Side chain substitutions in a minibinder against RecR

The target is recombination protein RecR from Mesoplasma: MENKFDEVVEKLRFLDGVTKKSAKRMAIDLVNKNNKIENAQEALDIIKNDLGQCPTCFYMTIDNVCPICSDPDRDKNLIAVVSTMSDAMTIEEIHDYNGAYAVLNGEINLSKNITPDKLTIDKLFNRTNKNTELILALNSTFNGELTANYIRDIARQRGIKYTRLARGIPVGGVLDYVDEKTLSDALKNRKKDD

The starting design is a minibinder of 93 residues: GDDDEELAENAIYYFEQFLKEAVEKLEEADFDSEEAKELVKKAVKKLIKWAKELVKDGQILLLKAFVKNFKDFVKNNSRDEILELFAEMNSDD

Modelled complex:
């Protein structure tokens, strides 16, 4: 990295899902358009200063307030367990769910050495009680099912009720890309797992 | 505990037996390439290594979940899908 343009490209590349080619195109677009720089800077400032993750459920906070945990009308005994904040927001946007969330911030992935201790699973179980139902709203991928099986085994050992999203999500499907109607039906028809 | 160690050793033994059976089913096709055979052999070694590492680290509950998850995956997916998982497992990060 011997010049400033290469430095910019490398700083953009460590974001998940950003390729060298897309980082380069993004940087050039910002060079060409001054008003895009100001908007991007304002967005980053808002993220840095005003947004975060709830220390209890890891949903997005706004000004240090979790809109889920702070809502007294939510059924805090019904917890949708999801891999990412984006998955939780997808469920929230169907406006058909009145429970709380547990955002794991990933999936168990042994090939990448991502074990349960690197996720928020301990925080999830610290907030459970005998009245809790865990809705395992995890991906139908290998690692998503591994994560679901792990959490289910703990829930079973502790006598915590759990359900798995009903079939309607394609095998190998990622929750974030499932259409709203399919997701709503999966929540309504969730399966008890013996 | 000693009971935990015996449970872990039994889990690894049954997992190895399951892997042997799964490999035999994959080989029944007779048209598997030598590359596919090497892919499977490498993936099996990695699966056994991970299972043993989980035992060493005291992660018995994760081992159980992993073994069950893999058995269910093999049971519910096609030969090609299983080989794709093995290829993903063999890739270096």
């Amino acid at each position: 990295m011997e010049n400033k343009f290469d430095e910019v490209v490398e700083k953009l590349r460590f974001l998940d899902g950003v390729t060298k080619k897309s980082a380069k195109r993004m940087a050039i677009d910002l060079v060409n358009k001054n008003n895009k720089i100001e908007n991007a800077q304002e967005a980053l400032d808002i993220i840095k200063n005003d947004l975060g993750q709830c220390p209890t459920c890891f949903y997005m906070t706004i000004d240090n307030v979790c809109p889920i945990c702070s809502d007294p009308d939510r059924d805090k005994n019904l917890i949708a367990v999801v891999s990412t904040m984006s998955d939780a927001m997808t469920i929230e946007e169907i406006h058909d769910y009145n429970g709380a969330y547990a955002v794991l911030n990933g999936e168990i992935n042994l090939s990448k050495n991502i074990t349960p201790d690197k996720l928020t699973i301990d925080k999830l179980f610290n907030r459970t009680n005998k009245n809790t139902e865990l809705i395992l709203a995890l991906n139908s991928t290998f690692n998503g099912e591994l994560t679901a099986n792990y959490i289910r085994d703990i829930a079973r050992q502790r006598g915590i009720k759990y359900t798995r999203l009903a079939r309607g999500i394609p095998v190998g499907g990622v929750l974030d890309y499932v259409d709203e109607k399919t997701l709503s039906d999966a929540l309504k028809n969730r399966k008890k797992d013996d | 505990g000693d009971d935990d160690e015996e449970l872990a050793e039994n889990a690894i033994y049954y997992f190895e037996q399951f892997l042997k059976e799964a490999v035999e089913k994959l080989e029944e096709a007779d048209f598997d390439s030598e590359e596919a055979k090497e892919l499977v052999k490498k993936a099996v070694k990695k699966l056994i290594k991970w299972a043993k590492e989980l035992v060493k680290d005291g992660q018995i509950l994760l081992l159980k979940a992993f073994v069950k998850n893999f058995k269910d995956f093999v049971k519910n997916n096609s030969r090609d899908e299983i080989l794709e998982l093995f290829a993903e497992m063999n890739s270096d990060d």

The site on RecR comprises a loop bearing Ile108, Leu110, Ser111, Lys112 and Pro116, and a helical surface that includes Phe142, Leu146, Asn149, Tyr150 and Asp153. The binder's third helix supplies most of the interface, with help from its second and fourth. Residues numbered above 100 always belong to the target.

All structures and binding outcomes here are computed rather than measured. Each variant makes one substitution in the incumbent, the best design so far, and only improvements are carried forward.

With the starting design as the baseline, F66W lowers predicted affinity. Phe66, on the binder's third helix, lies against target Leu110, Phe142 and Leu146. Tryptophan reaches the same residues, but binder Leu54 loses touch with Leu110. The larger ring may fit less comfortably between the target's loop and helix.

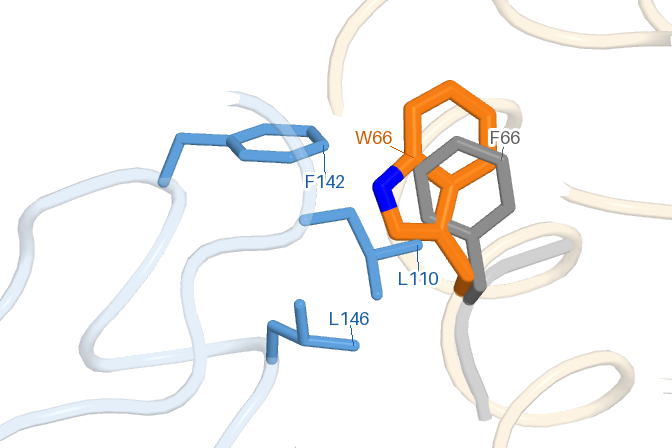
F66W beside target Leu110, Phe142 and Leu146, with the old side chain gray, the new one orange and target residues blue. The close-ups each come from a single predicted structure, whose polar contacts are dashed; the discussion ignores those that don't recur across predictions.

The modelled complex bearing L54F is likely about as tight as the incumbent's. Either side chain at this second-helix position meets target Leu110. Binder Leu61 parts from Asp153, and Phe66 from Phe142 and Leu146, so some contacts can disappear without an evident penalty.

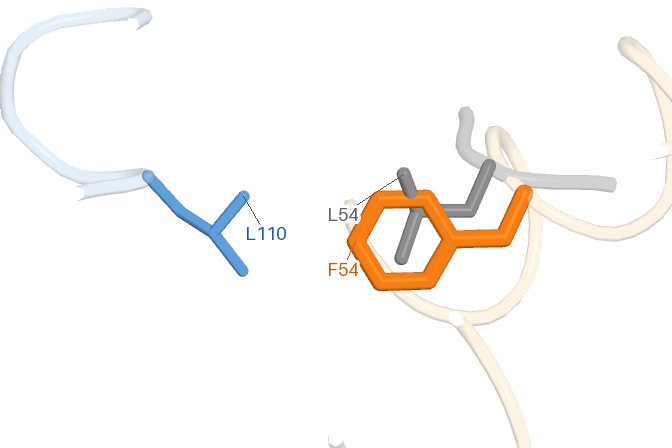
L54F beside target Leu110.

F73L yields a binder predicted to grip the target less firmly than the incumbent does. Phe73, on the third helix, rests against target Phe142, and leucine still reaches it. A branched aliphatic group is probably a poorer partner for that ring than a broad aromatic one.

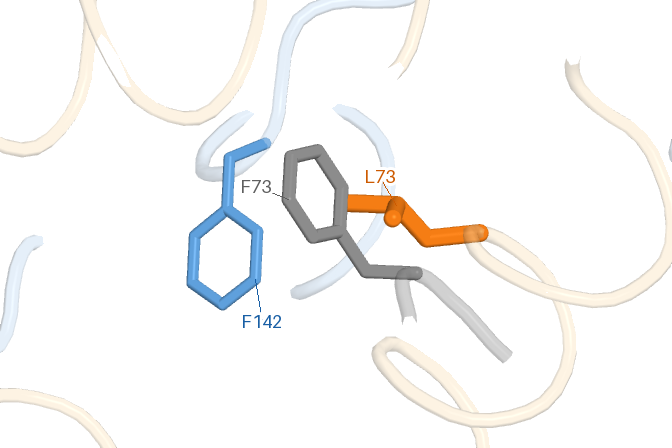
F73L with target Phe142.

D93E is expected to leave the interaction about as it is. Neither aspartate nor the longer glutamate makes a lasting target contact from the binder's C terminus, and the charge is conserved.

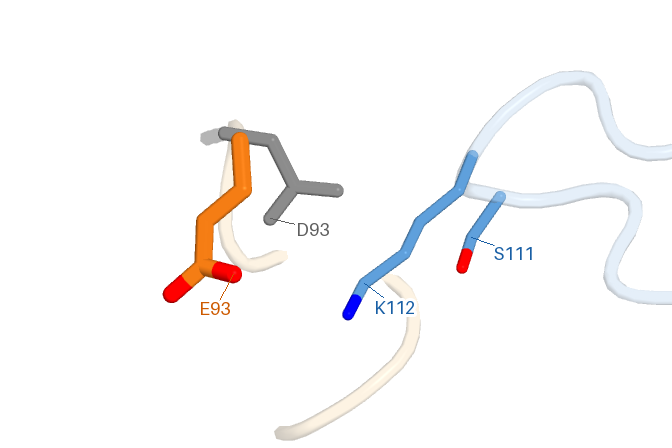
D93E shown with target Ser111 and Lys112.

What F73Q produces is weaker predicted binding than the incumbent's. Glutamine stays against target Phe142, and binder Met89 joins it there. The added contact apparently cannot compensate for placing a polar amide where two hydrophobic rings met.

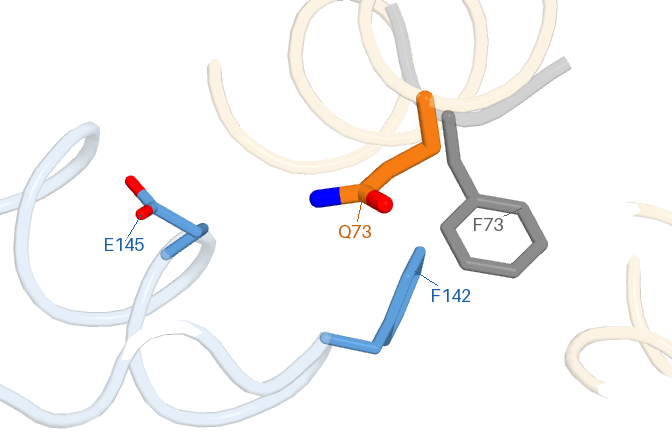
F73Q with target Phe142 and Glu145.

Modelling suggests that the binder loses affinity upon F70Y. Both rings touch target Phe142 from the third helix, but with tyrosine, binder Phe66 separates from Phe142 and Leu146, and Leu54 from Leu110. Since L54F tolerates the same Phe66 losses, the cost may lie partly in accommodating a hydroxyl among nonpolar groups.

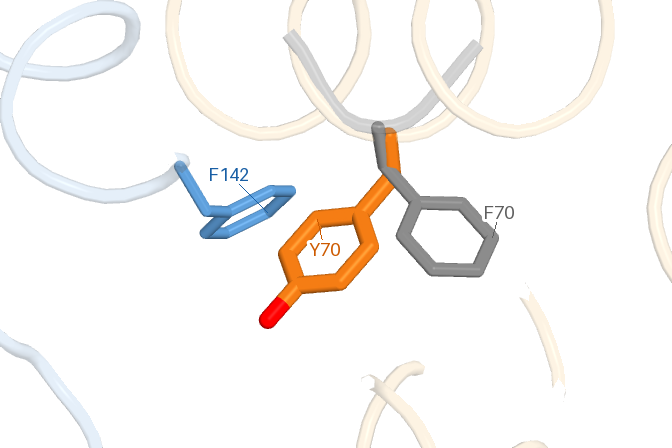
F70Y beside target Phe142.

Relative to the incumbent, A65L lowers computed affinity. Ala65, on the third helix, sits against target Asn149 and Tyr150, and leucine extends to Asp153 as well. Binder Trp50 gains a hydrogen bond to the Leu110 backbone and Met89 meets Ser111, but Leu61 loses Tyr150, Asp153 and Ile154. The bulkier residue seems to displace a useful neighbour.

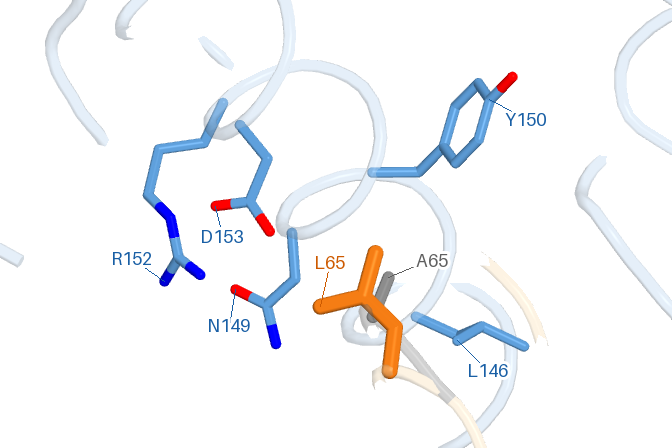
A65L among target Leu146, Asn149, Tyr150, Arg152 and Asp153.

The complex bearing L62Q is predicted to be far looser than the incumbent's. Leu62, on the third helix, nestles among target Ile108, Pro116 and Tyr150. The variant cannot be placed reliably on the target, so its contacts are unknown. Plausibly, this hydrophobic pocket offers an amide little in exchange for the water it must shed.

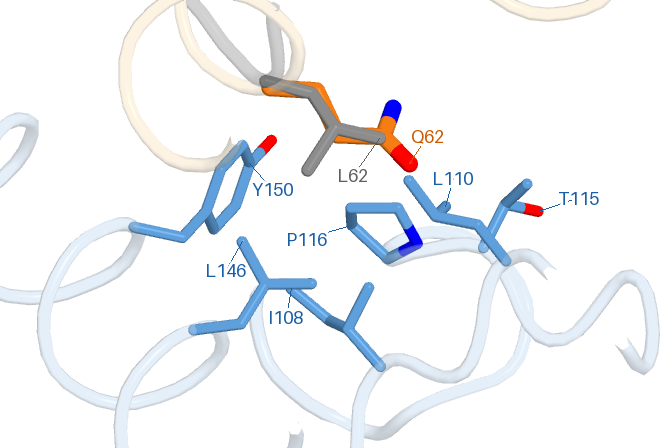
L62Q shown with target Ile108, Leu110, Pro116, Leu146 and Tyr150.

F73E gives a binder expected to hold the target less firmly than the incumbent does. Like glutamine, glutamate remains beside target Phe142, which binder Met89 also reaches. Aliphatic, polar and charged replacements all fall short, suggesting that Phe142 favors an aromatic partner here.

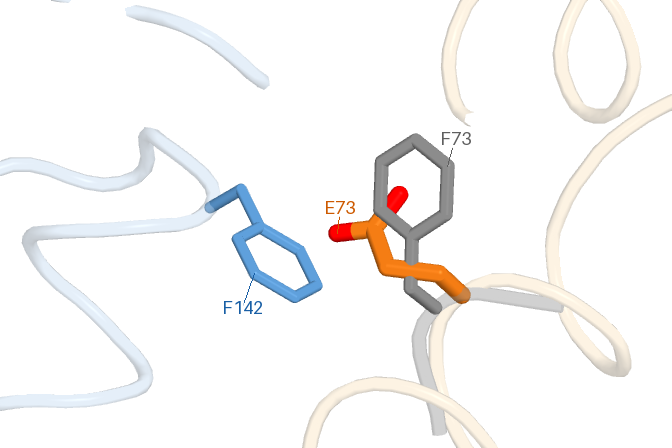
F73E beside target Phe142.

N77W weakens the modelled interaction. Asn77, in a binder loop, only grazes target Val171, whereas tryptophan spreads across Ser140, Thr141, Val171 and Gly172. Binder Leu54 meanwhile loses Leu110. The contacts do not clearly explain the decline, but covering more surface is evidently no guarantee of improvement.

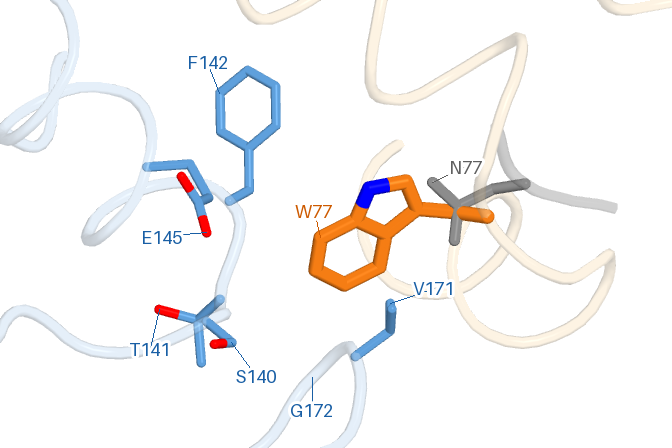
N77W with target Ser140, Thr141, Phe142, Glu145, Val171 and Gly172.

What K68L produces is essentially unaltered predicted binding. Lys68, on the third helix, lies against target Arg152, bringing two positive charges close. Leucine has no persistent target contact, while binder Met89 gains one with Phe142. Relief from repulsion may be offset by lost packing, or the position may matter little.

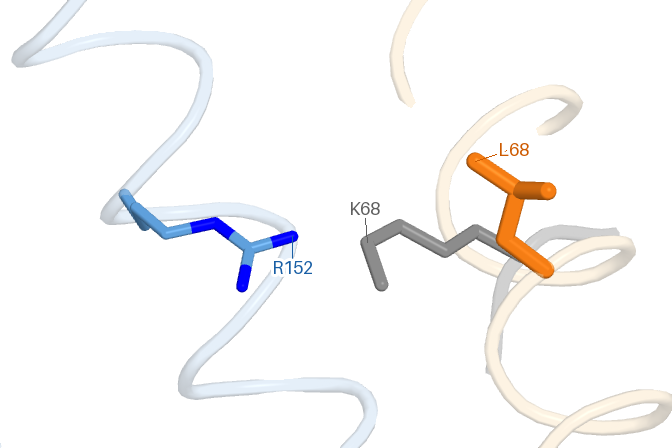
K68L shown with target Arg152.

Modelling suggests that the binder retains the incumbent's affinity upon K68W. Tryptophan trades target Arg152 for Asn149, and neighbouring binder Asn69 loses its packing against Phe142. Again, removing the like charge brings no net gain.

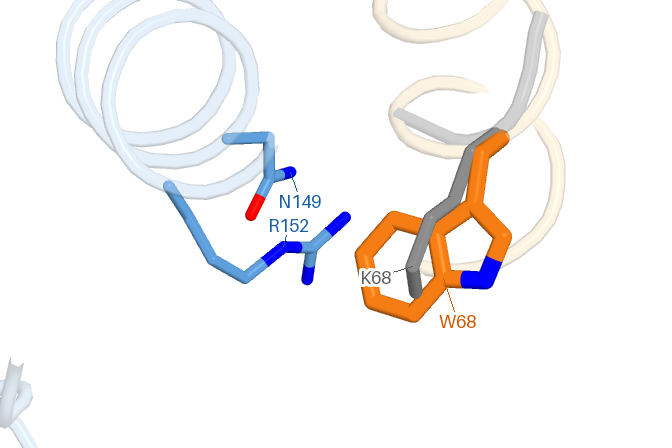
K68W with target Asn149 and Arg152.

Against the incumbent, L62F lowers predicted affinity sharply. Phenylalanine keeps target Ile108, Pro116 and Tyr150 and adds Leu110 and Leu146, while binder Met89 reaches Phe142. However, binder Leu54 loses Leu110 and Leu61 loses Tyr150. Together with L62Q, this suggests a pocket that selects for size and shape as well as hydrophobicity.

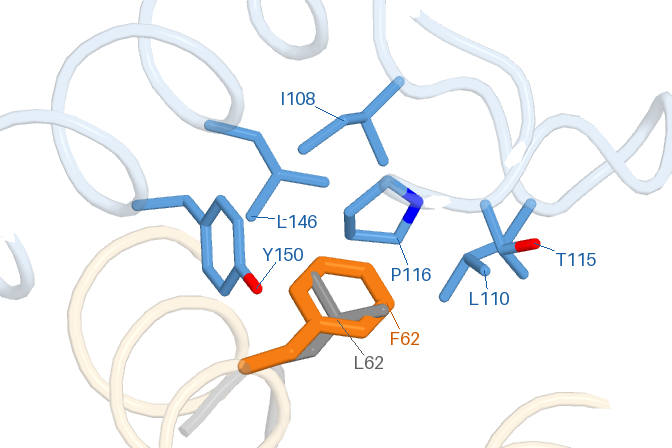
L62F among target Ile108, Leu110, Pro116, Leu146 and Tyr150.

The modelled complex bearing W50I is likely tighter than the incumbent's. On the second helix, isoleucine touches target Leu110 and Ser111, as tryptophan did. Around it, binder Lys46 now meets Ser111, Leu62 meets Leu110, and Glu88 forms a backbone hydrogen bond with Lys112, although Leu54 leaves Leu110. The smaller side chain may let the target loop settle more closely against the binder. This variant becomes the incumbent.

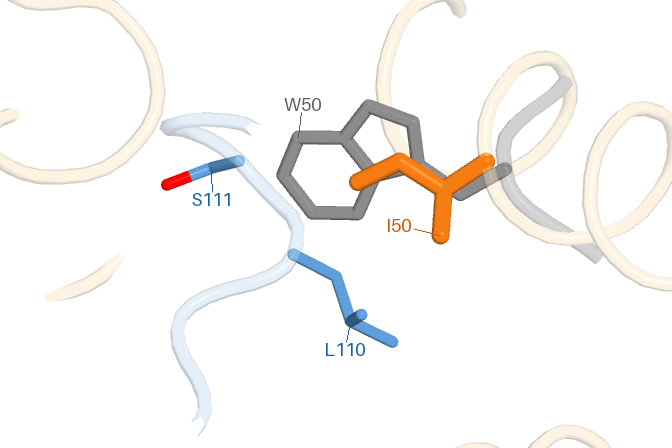
W50I beside target Leu110 and Ser111.

A65T yields a binder predicted to grip more firmly than the W50I incumbent, in which Ala65 touches only target Tyr150. Threonine contacts both Asn149 and Tyr150 and makes a hydrogen bond to Asp153, while binder Leu62 loses Ile108. Unlike leucine, threonine offers the carboxylate a hydroxyl and appears small enough to leave binder Leu61 in place. The incumbent now carries W50I and A65T.

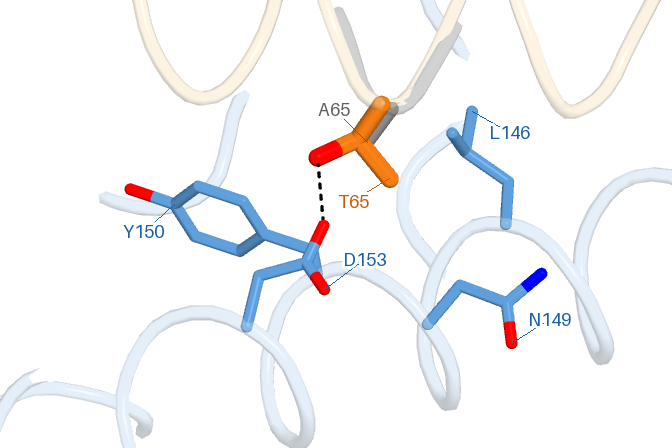
A65T among target Leu146, Asn149, Tyr150 and Asp153.

D92N leaves the computed interaction about level with the new incumbent's. In the binder's tail, aspartate and asparagine alike only brush target Lys112, probably too lightly for the lost negative charge to matter.

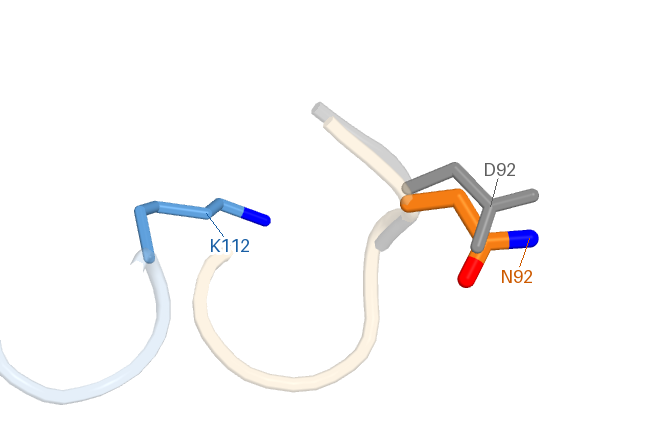
D92N with target Lys112.

Q59M produces little change in predicted binding. Gln59, in a binder loop, skims target Tyr150. Methionine instead leans on Thr115, and binder Leu54 regains Leu110. These contacts seem to add little, and the incumbent stands.

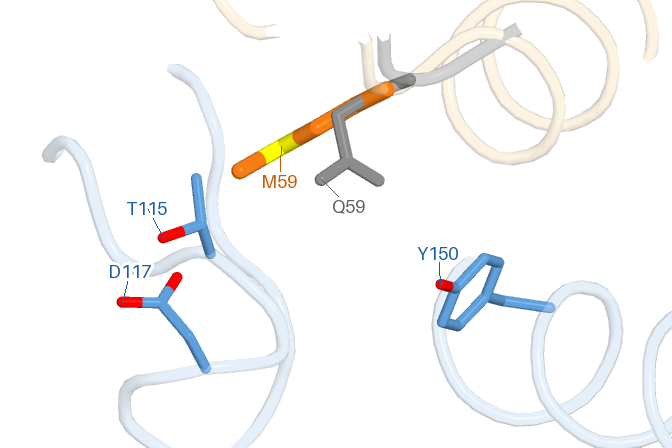
Q59M with target Thr115, Asp117 and Tyr150.

Modelling suggests that the binder keeps its affinity upon E88D. This fourth-helix residue makes a backbone hydrogen bond with target Lys112 both before and after, which may explain why shortening the acidic side chain has little effect. The substitution is not retained.

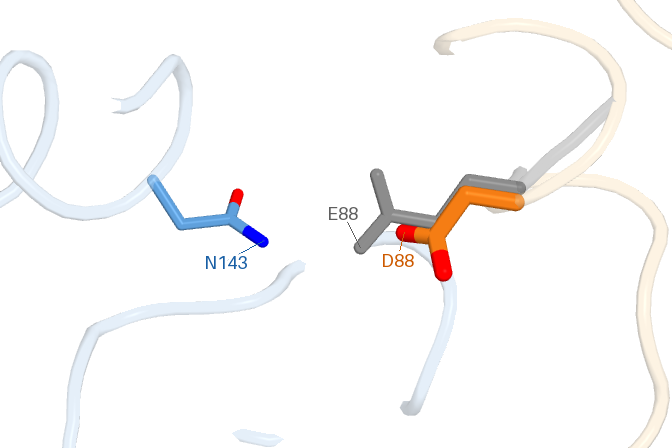
E88D shown with target Asn143.

The best design overall carries W50I and A65T, has a confidently modelled interface, and is predicted to bind better than the starting design.

Its sequence is: GDDDEELAENAIYYFEQFLKEAVEKLEEADFDSEEAKELVKKAVKKLIKIAKELVKDGQILLLKTFVKNFKDFVKNNSRDEILELFAEMNSDD

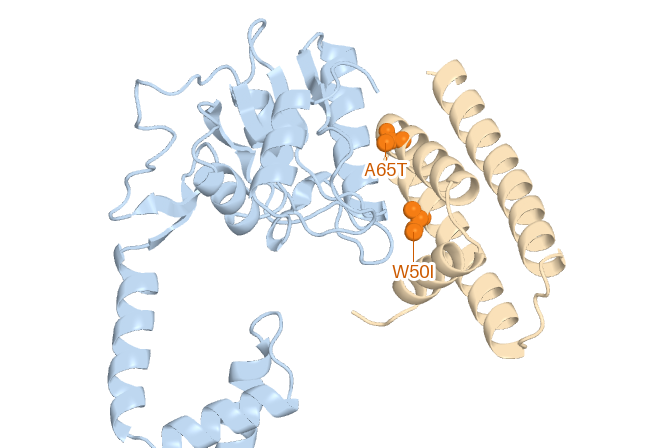
The whole final complex, with the target pale blue, the binder pale orange, and binder Ile50 and Thr65 as orange spheres.

The predictions favor a binder that fits hydrophobic side chains closely to both parts of the RecR site. At the target loop, they favor leucine at binder position 62, against Leu110, Pro116 and helical Tyr150, and compact isoleucine over tryptophan at 50, against Leu110 and Ser111. Around target Phe142, phenylalanine at 66, 70 and 73 outperforms every replacement tried. At 65 they favor threonine, a small hydrogen bond donor facing Asp153.

Other binder residues support the modelled interface but are untested by substitution. Leu61 lies along target Tyr150, Asp153, Ile154 and Gln157, Asn69 forms hydrogen bonds with Asn149 and the Phe142 backbone, and Leu85 adjoins Phe142. Lys46 and Met89 flank Ser111, while Ser91 forms hydrogen bonds with Lys112.

Binder positions 54, 59, 68, 88, 92 and 93 tolerate the changes tried without benefiting. The predictions argue most strongly against a polar amide or a bulky ring at 62, and also against removing the ring at 73, adding a hydroxyl at 70, or introducing leucine at 65 or tryptophan at 66 or 77, even when the larger side chain touches more of the target.